Biochemist: The target is a DUF1330 domain-containing protein from Chitinophaga, and its surface mixes charged, polar and greasy side chains. How does a 79-residue minibinder cover the greasy ones without stranding polar groups away from water?

The target sequence: MRITTIDHKGLKETACNIPPNTPVVMLNLLRFKPDGGREIYYQQYIPSFRELAAKLQLEGIKLKWGGNVSGRMAIADNEWWDDVLLVEYPDFASFLLIAESDGYRNDAEPFRLAAIDDCRLIPMVGFMKE

The starting binder: SDKKEREKLAKFAKENLDPEDFEAFIYVMVVHIMEDVTVKELGKMTEKELFKLYKDKLPNSDDKDLEKIAKVIKEFAKQ

Predicted complex (target, then binder):
């Protein structure tokens, strides 16, 4: 099943589950559209997202890690991903402010939708210090 | 704006790198974003400085690919 947008019920439930002022790492599993999706994501979406975060005066949002998927070892037969990103937010409220903003809907999200064929967006709170 | 200059650089790189090298270039652009390096600042860096930045951040990339990309960036800056 292809998923490209955020479930707003899940967004609200996640906001209730994560304590305030707690860093959140977003796991992004990304499959890009074949005709330039990867390019659009990194060259248009990411810069637009960073510009939006700056306009909203949000600091502390970082790309912690990124990798190319290099194999299939324990994955469904019809499931595959191109890239995995770990993006850290200083708290979940910072993510909410972006995700619910007019700036995201109007300026960043169109690039994301043009870039991705499928995705998973999974919020996580670390249990270990890095 | 730096966003507009990055778009121009990406177009130039797409036209001047074969597809395999252009894929590597996409991740070089991620390095620029993560290190907050503007296109104007890239134009002031030497090829050697660019290669070092990219190799330090992308250690699994082929050196020849990163060398080609550094040259294309300097070619763009001459325009």
């Amino acid at each position: 099943m292809r998923i490209t947008t955020i479930d707003h019920k899940g967004l609200k439930e996640t906001a209730c589950n994560i304590p305030p002022n707690t860093p959140v790492v977003m796991l992004n599993l990304l499959r890009f559209k074949p005709d330039g999706g990867r390019e659009i994501y990194y060259q248009q979406y990411i810069p637009s997202f960073r510009e939006l975060a700056a306009k909203l005066q949000l600091e502390g949002i970082k790309l912690k890690w990124g990798g190319n998927v290099s194999g299939r070892m324990a994955i469904a037969d019809n499931e595959w991903w191109d890239d995995v990103l770990l993006v850290e937010y200083p708290d979940f409220a910072s993510f909410l402010l972006i995700a619910e903003s007019d700036g995201y809907r109007n300026d960043a999200e169109p690039f994301r939708l043009a870039a991705i064929d499928d995705c998973r967006l999974i919020p996580m709170v670390g249990f270990m210090k890095e | 704006s730096d966003k507009k200059e990055r778009e121009k650089l990406a177009k130039f790189a797409k036209e001047n790198l074969d597809p395999e090298d252009f894929e590597a270039f996409i991740y070089v652009m991620v390095v620029h974003i993560m290190e907050d390096v503007t296109v104007k600042e890239l134009g002031k860096m030497t090829e050697k400085e660019l290669f070092k930045l990219y190799k330090d951040k992308l250690p699994n990339s082929d050196d020849k690919d990163l060398e080609k990309i550094a040259k294309v960036i300097k070619e763009f800056a001459k325009q």

Structural biologist: We can take it change by change, comparing each candidate with the parent sequence, the best design so far. Both the structures and the binding shifts are computed, not measured.

Biochemist: Is the binder's F22→N predicted to gain or lose affinity?

Structural biologist: It is predicted to lose affinity. An aromatic ring in helix 2 becomes a small amide, but neither version has a reliable placement on the target, so contacts cannot explain the loss. The starting sequence stays.

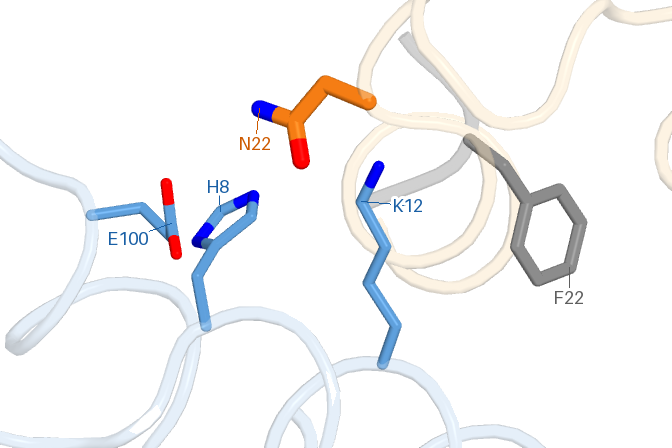
F22→N near target H8, K12 and E100, with the old binder laid onto the new pose; in close-ups, old side chains are gray, new ones orange and target residues blue. Only one of the repeated predictions is pictured each time, with dashes for its possible hydrogen bonds; only those that persist from model to model count as bonds in the text.

Biochemist: How does modelled binding shift, if at all, with V30→F/I33→V?

Structural biologist: It shifts upward, and a credible pose emerges. On helix 2, F30 lies against the target's Y42, I46 and L63, while V33 meets its P47. The phenyl ring plausibly covers a nonpolar patch that valine cannot span, though the changes arrive together and share the credit. This becomes the parent sequence.

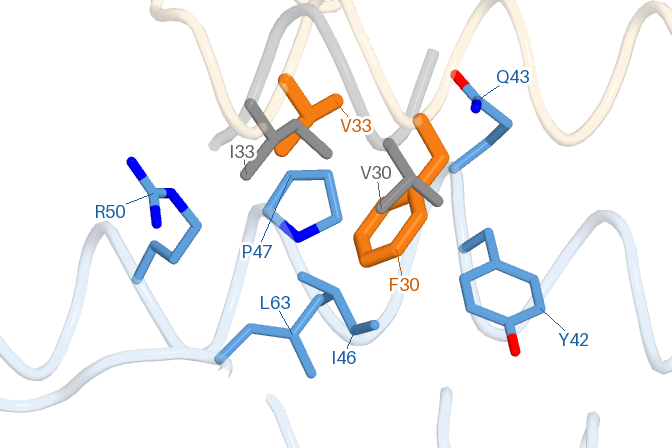
V30→F/I33→V with target Y42, Q43, I46, P47, R50 and L63.

Biochemist: With F30→W, is the binder expected to hold on as well as before?

Structural biologist: No, it is predicted to hold far less well. Phenylalanine nestles against target Y42, I46 and L63, whereas tryptophan leaves no dependable pose. The larger indole may not fit there. F30 stays.

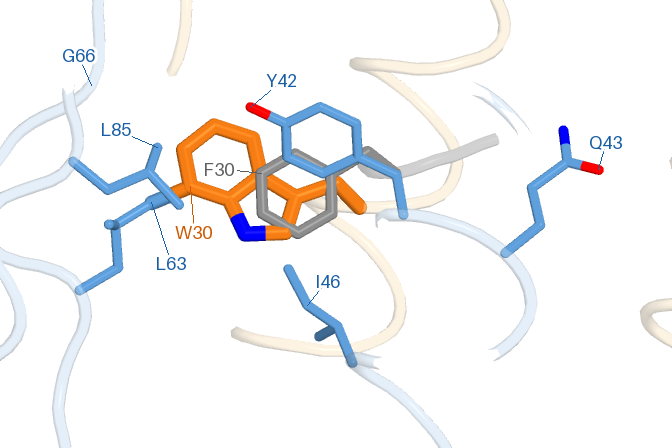
F30→W with target Y42, Q43, I46, L63, G66 and L85.

Biochemist: What consequence does F30→G have for predicted binding?

Structural biologist: It becomes much weaker, so F30 stays again. Glycine offers the same patch no side chain and tends to loosen helices, and the placement turns uncertain. With both larger and smaller replacements failing, I infer that the patch selects for size and shape.

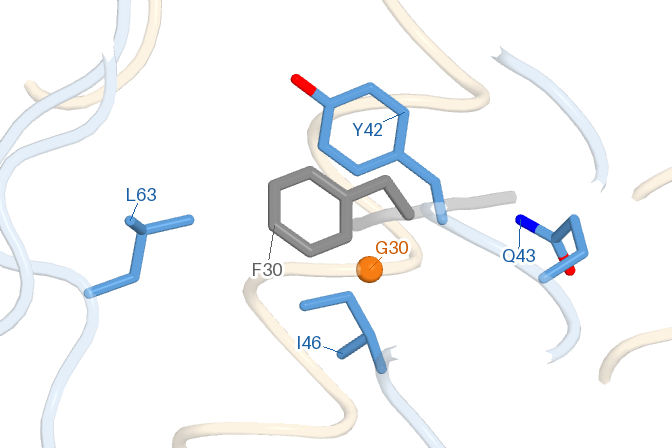
F30→G with target Y42, Q43, I46 and L63.

Biochemist: Is E23→L likely to gain or lose affinity?

Structural biologist: A large loss is predicted, and the change is dropped. E23, on helix 2, forms a salt bridge with target R38; with leucine, no convincing pose remains. A purely hydrocarbon side chain may suit this polar spot poorly, but that doesn't establish a need for the charge.

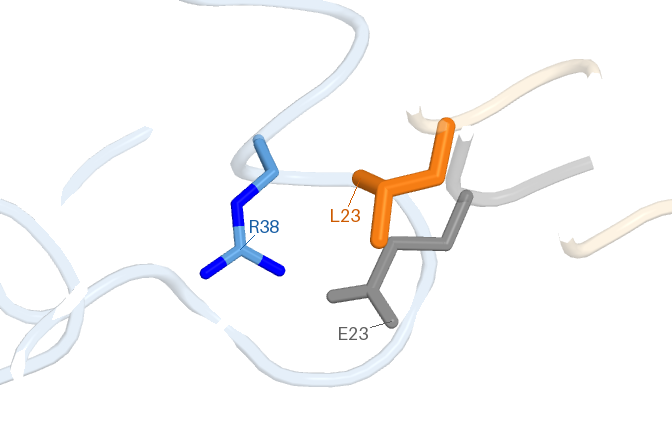
E23→L with target R38.

Biochemist: Which way does computed binding move with F22→N/E23→W?

Structural biologist: Sharply downward. In the parent sequence, which we keep, F22 rests on target E39 and E23 pairs with target R38. The candidate replaces both side chains and cannot be placed with confidence, so I can't divide the blame.

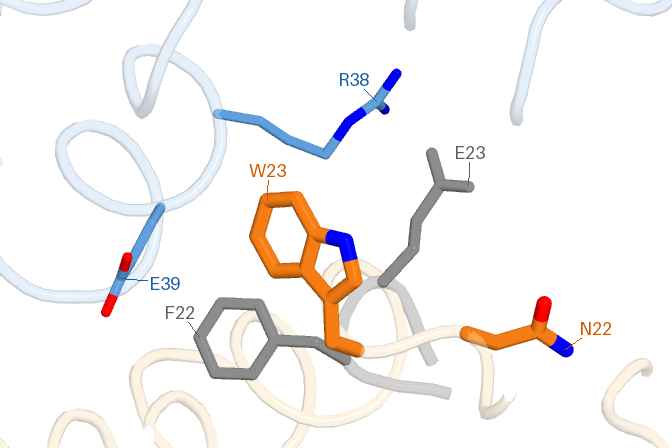
F22→N/E23→W with target R38 and E39, the variant laid onto the earlier design's pose.

Biochemist: Does K3→Y/I26→R still hold the target as well in the model?

Structural biologist: No, its predicted hold is far poorer, and it is set aside. K3, in helix 1, only grazes target S48 and F111, while I26, in helix 2, sits against target R38, E39 and Y42. The candidate has no trustworthy pose. A bulky cation so near R38 could be responsible, but neither change is isolated.

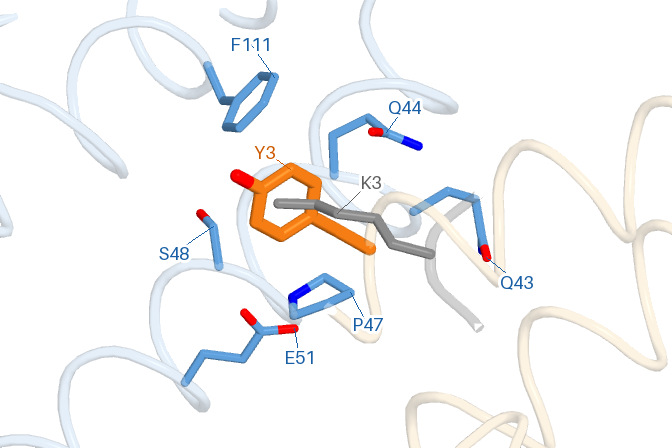
K3→Y with target Q43, Q44, P47, S48, E51 and F111.

Biochemist: What does E7→D do to predicted binding?

Structural biologist: It strengthens it, and D7 is carried forward. E7, in helix 1, just brushes target Q44, and the shorter aspartate makes no lasting contact. The contacts don't account for this gain.

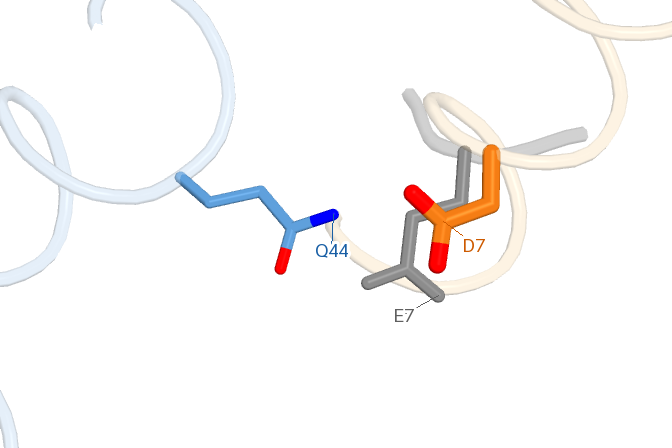
E7→D with target Q44.

Biochemist: Should we expect E23→P to gain or lose affinity?

Structural biologist: Expect a loss. E23 both leans on target R38 and pairs with its charge, while the proline version has no secure placement. Proline lacks a polar side chain and a backbone NH, so it may also disturb helix 2. E23 remains.

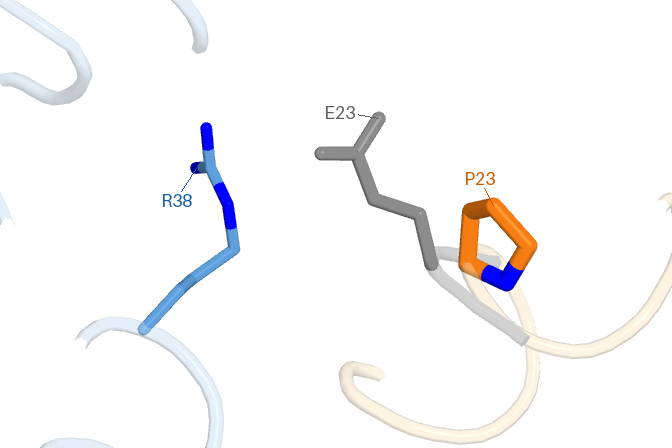
E23→P with target R38.

Biochemist: Is there a shift in modelled binding with F22→Y/S61→M?

Structural biologist: Yes, upward, and both enter the parent sequence. Y22 keeps phenylalanine's packing on target E39 and adds a hydrogen bond to it, as a hydroxyl can with a carboxylate. Loop position 61 has no steady contact either way. That makes tyrosine the likelier contributor, though it isn't tested alone. The gain comes despite losing binder E23's salt bridge to target R38 and binder M29's packing on target Q43.

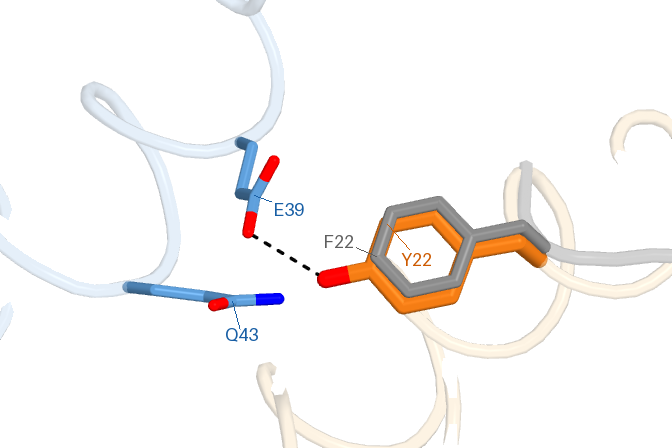
F22→Y with target E39 and Q43.

Biochemist: Is L53→S predicted to hold on as well as the parent sequence?

Structural biologist: Yes, and even better, so S53 is kept. Neither residue at this helix 4 position steadily touches the target. Elsewhere, binder R6 now meets target P47, binder Y27 settles against target D83, and the E23 salt bridge returns. The effect seems indirect, perhaps a small adjustment in how the helices sit.

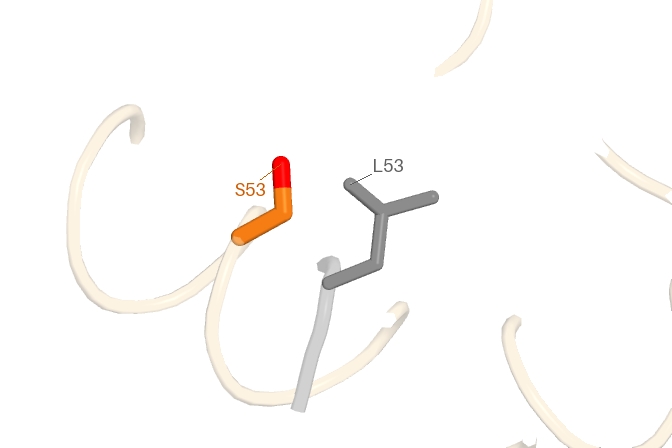
L53→S, with no target residue close enough to draw.

Biochemist: What is the computed consequence of E23→Y?

Structural biologist: Binding is about unchanged, so E23 stays. Tyrosine trades the salt bridge for packing on target R38 and a hydrogen bond to target N68, while binder Y27 stops packing on R38. Apparently a neutral side chain can serve here when it makes polar contacts of its own.

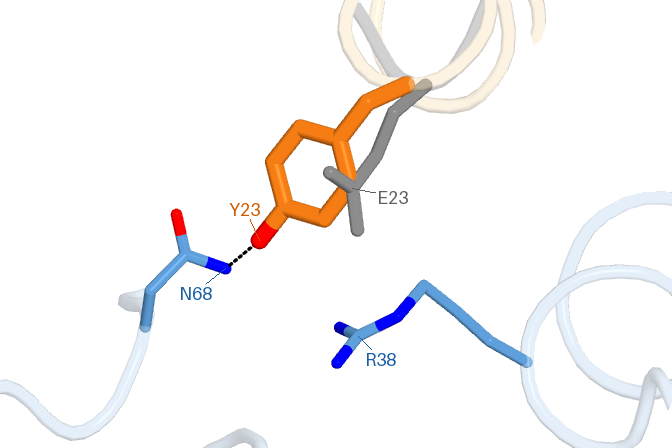
E23→Y with target R38 and N68.

Biochemist: Is Y27→W likely to raise or lower affinity?

Structural biologist: The prediction is a steep fall, and Y27 is retained. From helix 2, it hydrogen-bonds to target R38, N68 and D83 and lies against R38, Y42 and D83. Tryptophan keeps only the packing on R38 and Y42. Binder V33 also exchanges packing on target R50 for a backbone hydrogen bond. Tyrosine's hydroxyl can both donate and accept hydrogen bonds, whereas the indole NH only donates, which probably matters in this polar cluster.

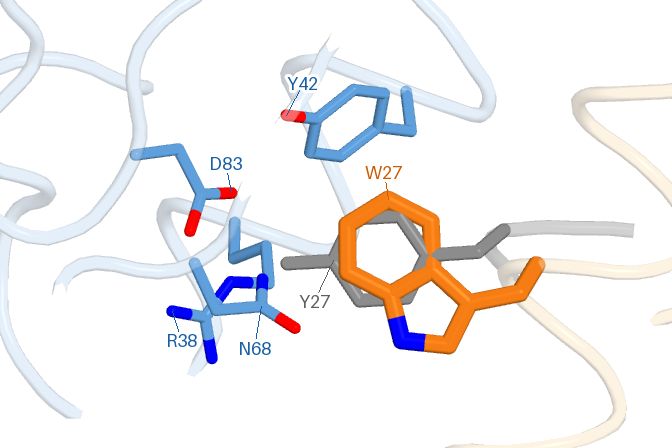
Y27→W with target R38, Y42, N68 and D83.

Biochemist: How does predicted binding respond to E23→D/F25→Y?

Structural biologist: It hardly moves, and neither change is adopted. The shorter D23 loses the salt bridge to target R38 and finds no other steady partner. Y25, on helix 2, skims target Q43 just as F25 does. Unless the changes offset each other, that salt bridge is dispensable.

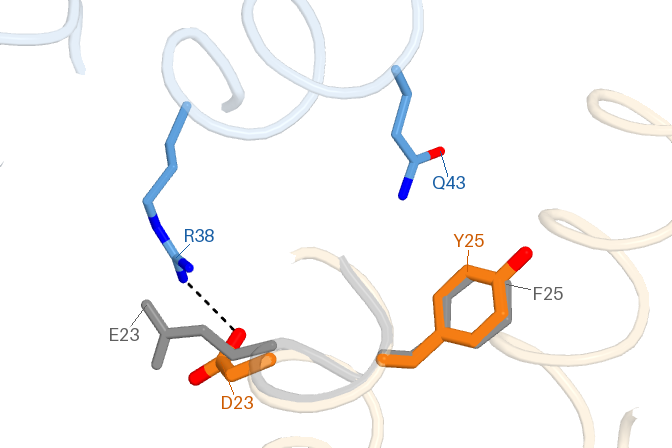
E23→D/F25→Y with target R38 and Q43.

Biochemist: Does F25→V keep the same modelled grip?

Structural biologist: No, it is predicted to hold less well, so F25 stays. The slight touch on target Q43 disappears, and binder Y22 loses its contacts with target E39 and Q43. New packing by binder I26 on target R38 and binder M29 on target Q43 doesn't compensate. Since tyrosine seems tolerated at 25, a ring there may help position Y22.

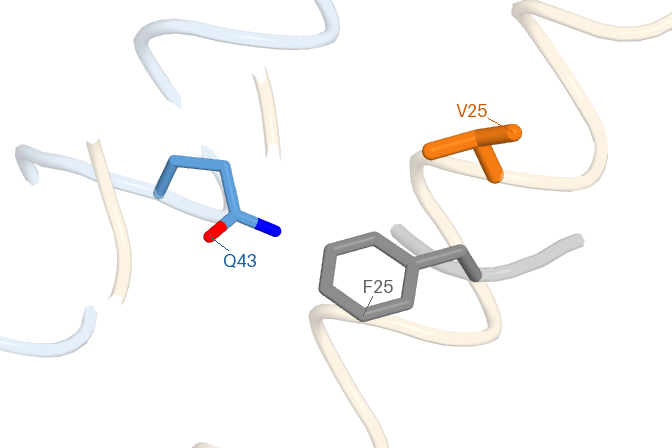
F25→V with target Q43.

Biochemist: What effect is D21→A/D62→P expected to have on binding?

Structural biologist: Predicted binding becomes stronger, and this is the new parent sequence. Neither position has a steady target contact before or after. Alanine may stabilize helix 2 and proline may stiffen the loop at 62, but that is conjecture, and their effects can't be separated.

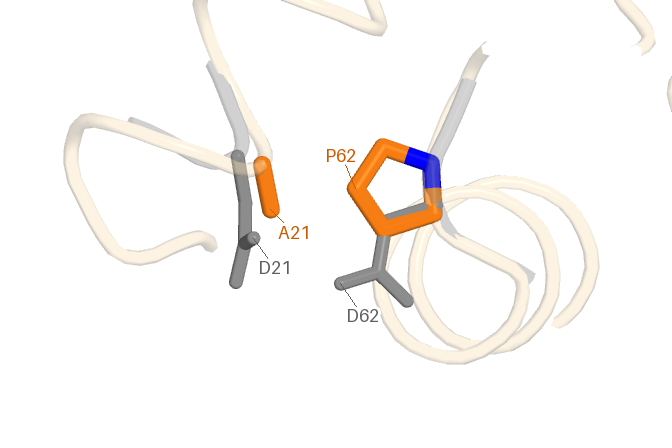
D21→A/D62→P, with no target residue close enough to draw.

Biochemist: In this parent sequence, is E23→L likely to gain or lose affinity?

Structural biologist: It is predicted to lose a great deal, and is not kept. Here glutamate and leucine both make only glancing contact with target R38, so a broken salt bridge cannot be the explanation. Leucine's lack of a polar group may matter, but the contacts don't show how.

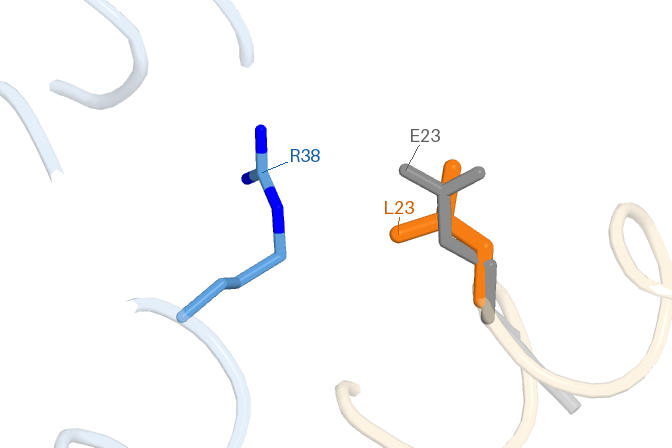
E23→L with target R38.

Biochemist: Where does computed binding go with E23→L/K48→D?

Structural biologist: Far downward, leaving the parent sequence in place. Position 23 again only brushes target R38, and position 48, in helix 4, has no lasting contact with either charge. Leucine alone already causes a large predicted loss, and aspartate doesn't rescue it.

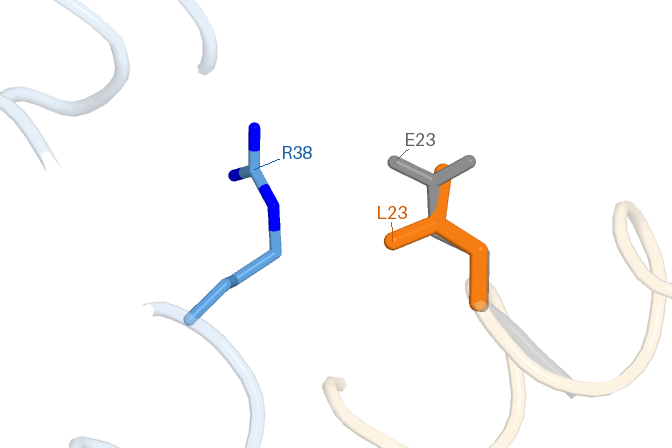
E23→L, from E23→L/K48→D, with target R38.

Biochemist: Which design comes out best overall?

Structural biologist: The one carrying E7→D/D21→A/F22→Y/V30→F/I33→V/L53→S/S61→M/D62→P. It has a confidently modelled interface and far better predicted binding than the start, though whether it really binds is unknown.

Its sequence: SDKKERDKLAKFAKENLDPEAYEAFIYVMFVHVMEDVTVKELGKMTEKELFKSYKDKLPNMPDKDLEKIAKVIKEFAKQ

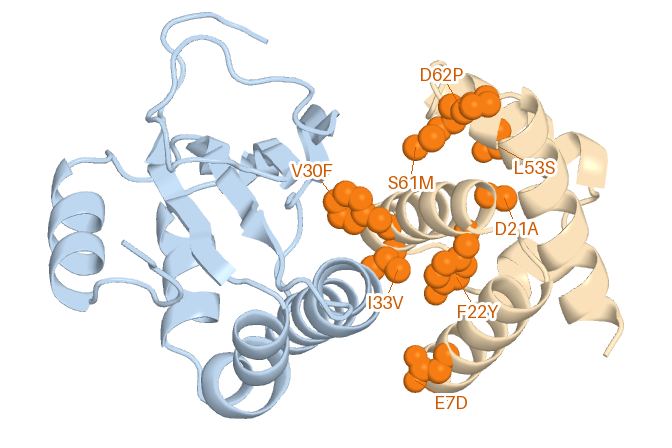
The whole final complex, with the target pale blue, the binder pale orange and side chains that differ from the start as orange spheres.

Biochemist: So what does this target want from a binder?

Structural biologist: The predictions favor a helix with a nonpolar face and well-placed polar groups. Phenylalanine at binder position 30 covers target Y42, I46, L63 and L85. Aliphatic neighbors extend that face: I26 on target Y42, V33 on target I46, P47 and R50, and M34 on target R50 and L63. Tyrosine suits 27, hydrogen-bonding to target R38, N68 and D83, and 22, hydrogen-bonding to target E39 and Q43.

Around the edge, binder K14 pairs with target E39 and binder D36 with target R50, which also bonds to M34's backbone. Binder K3 hydrogen-bonds to target Q44, and binder R6 rests on target P47. None of these is tested in isolation.

The predictions also favor a ring at 25 and glutamate at 23, where tyrosine and apparently aspartate do about as well. They disfavor tryptophan or glycine at 30, tryptophan at 27, valine at 25, and leucine or proline at 23, and they give reason for caution with arginine at 26.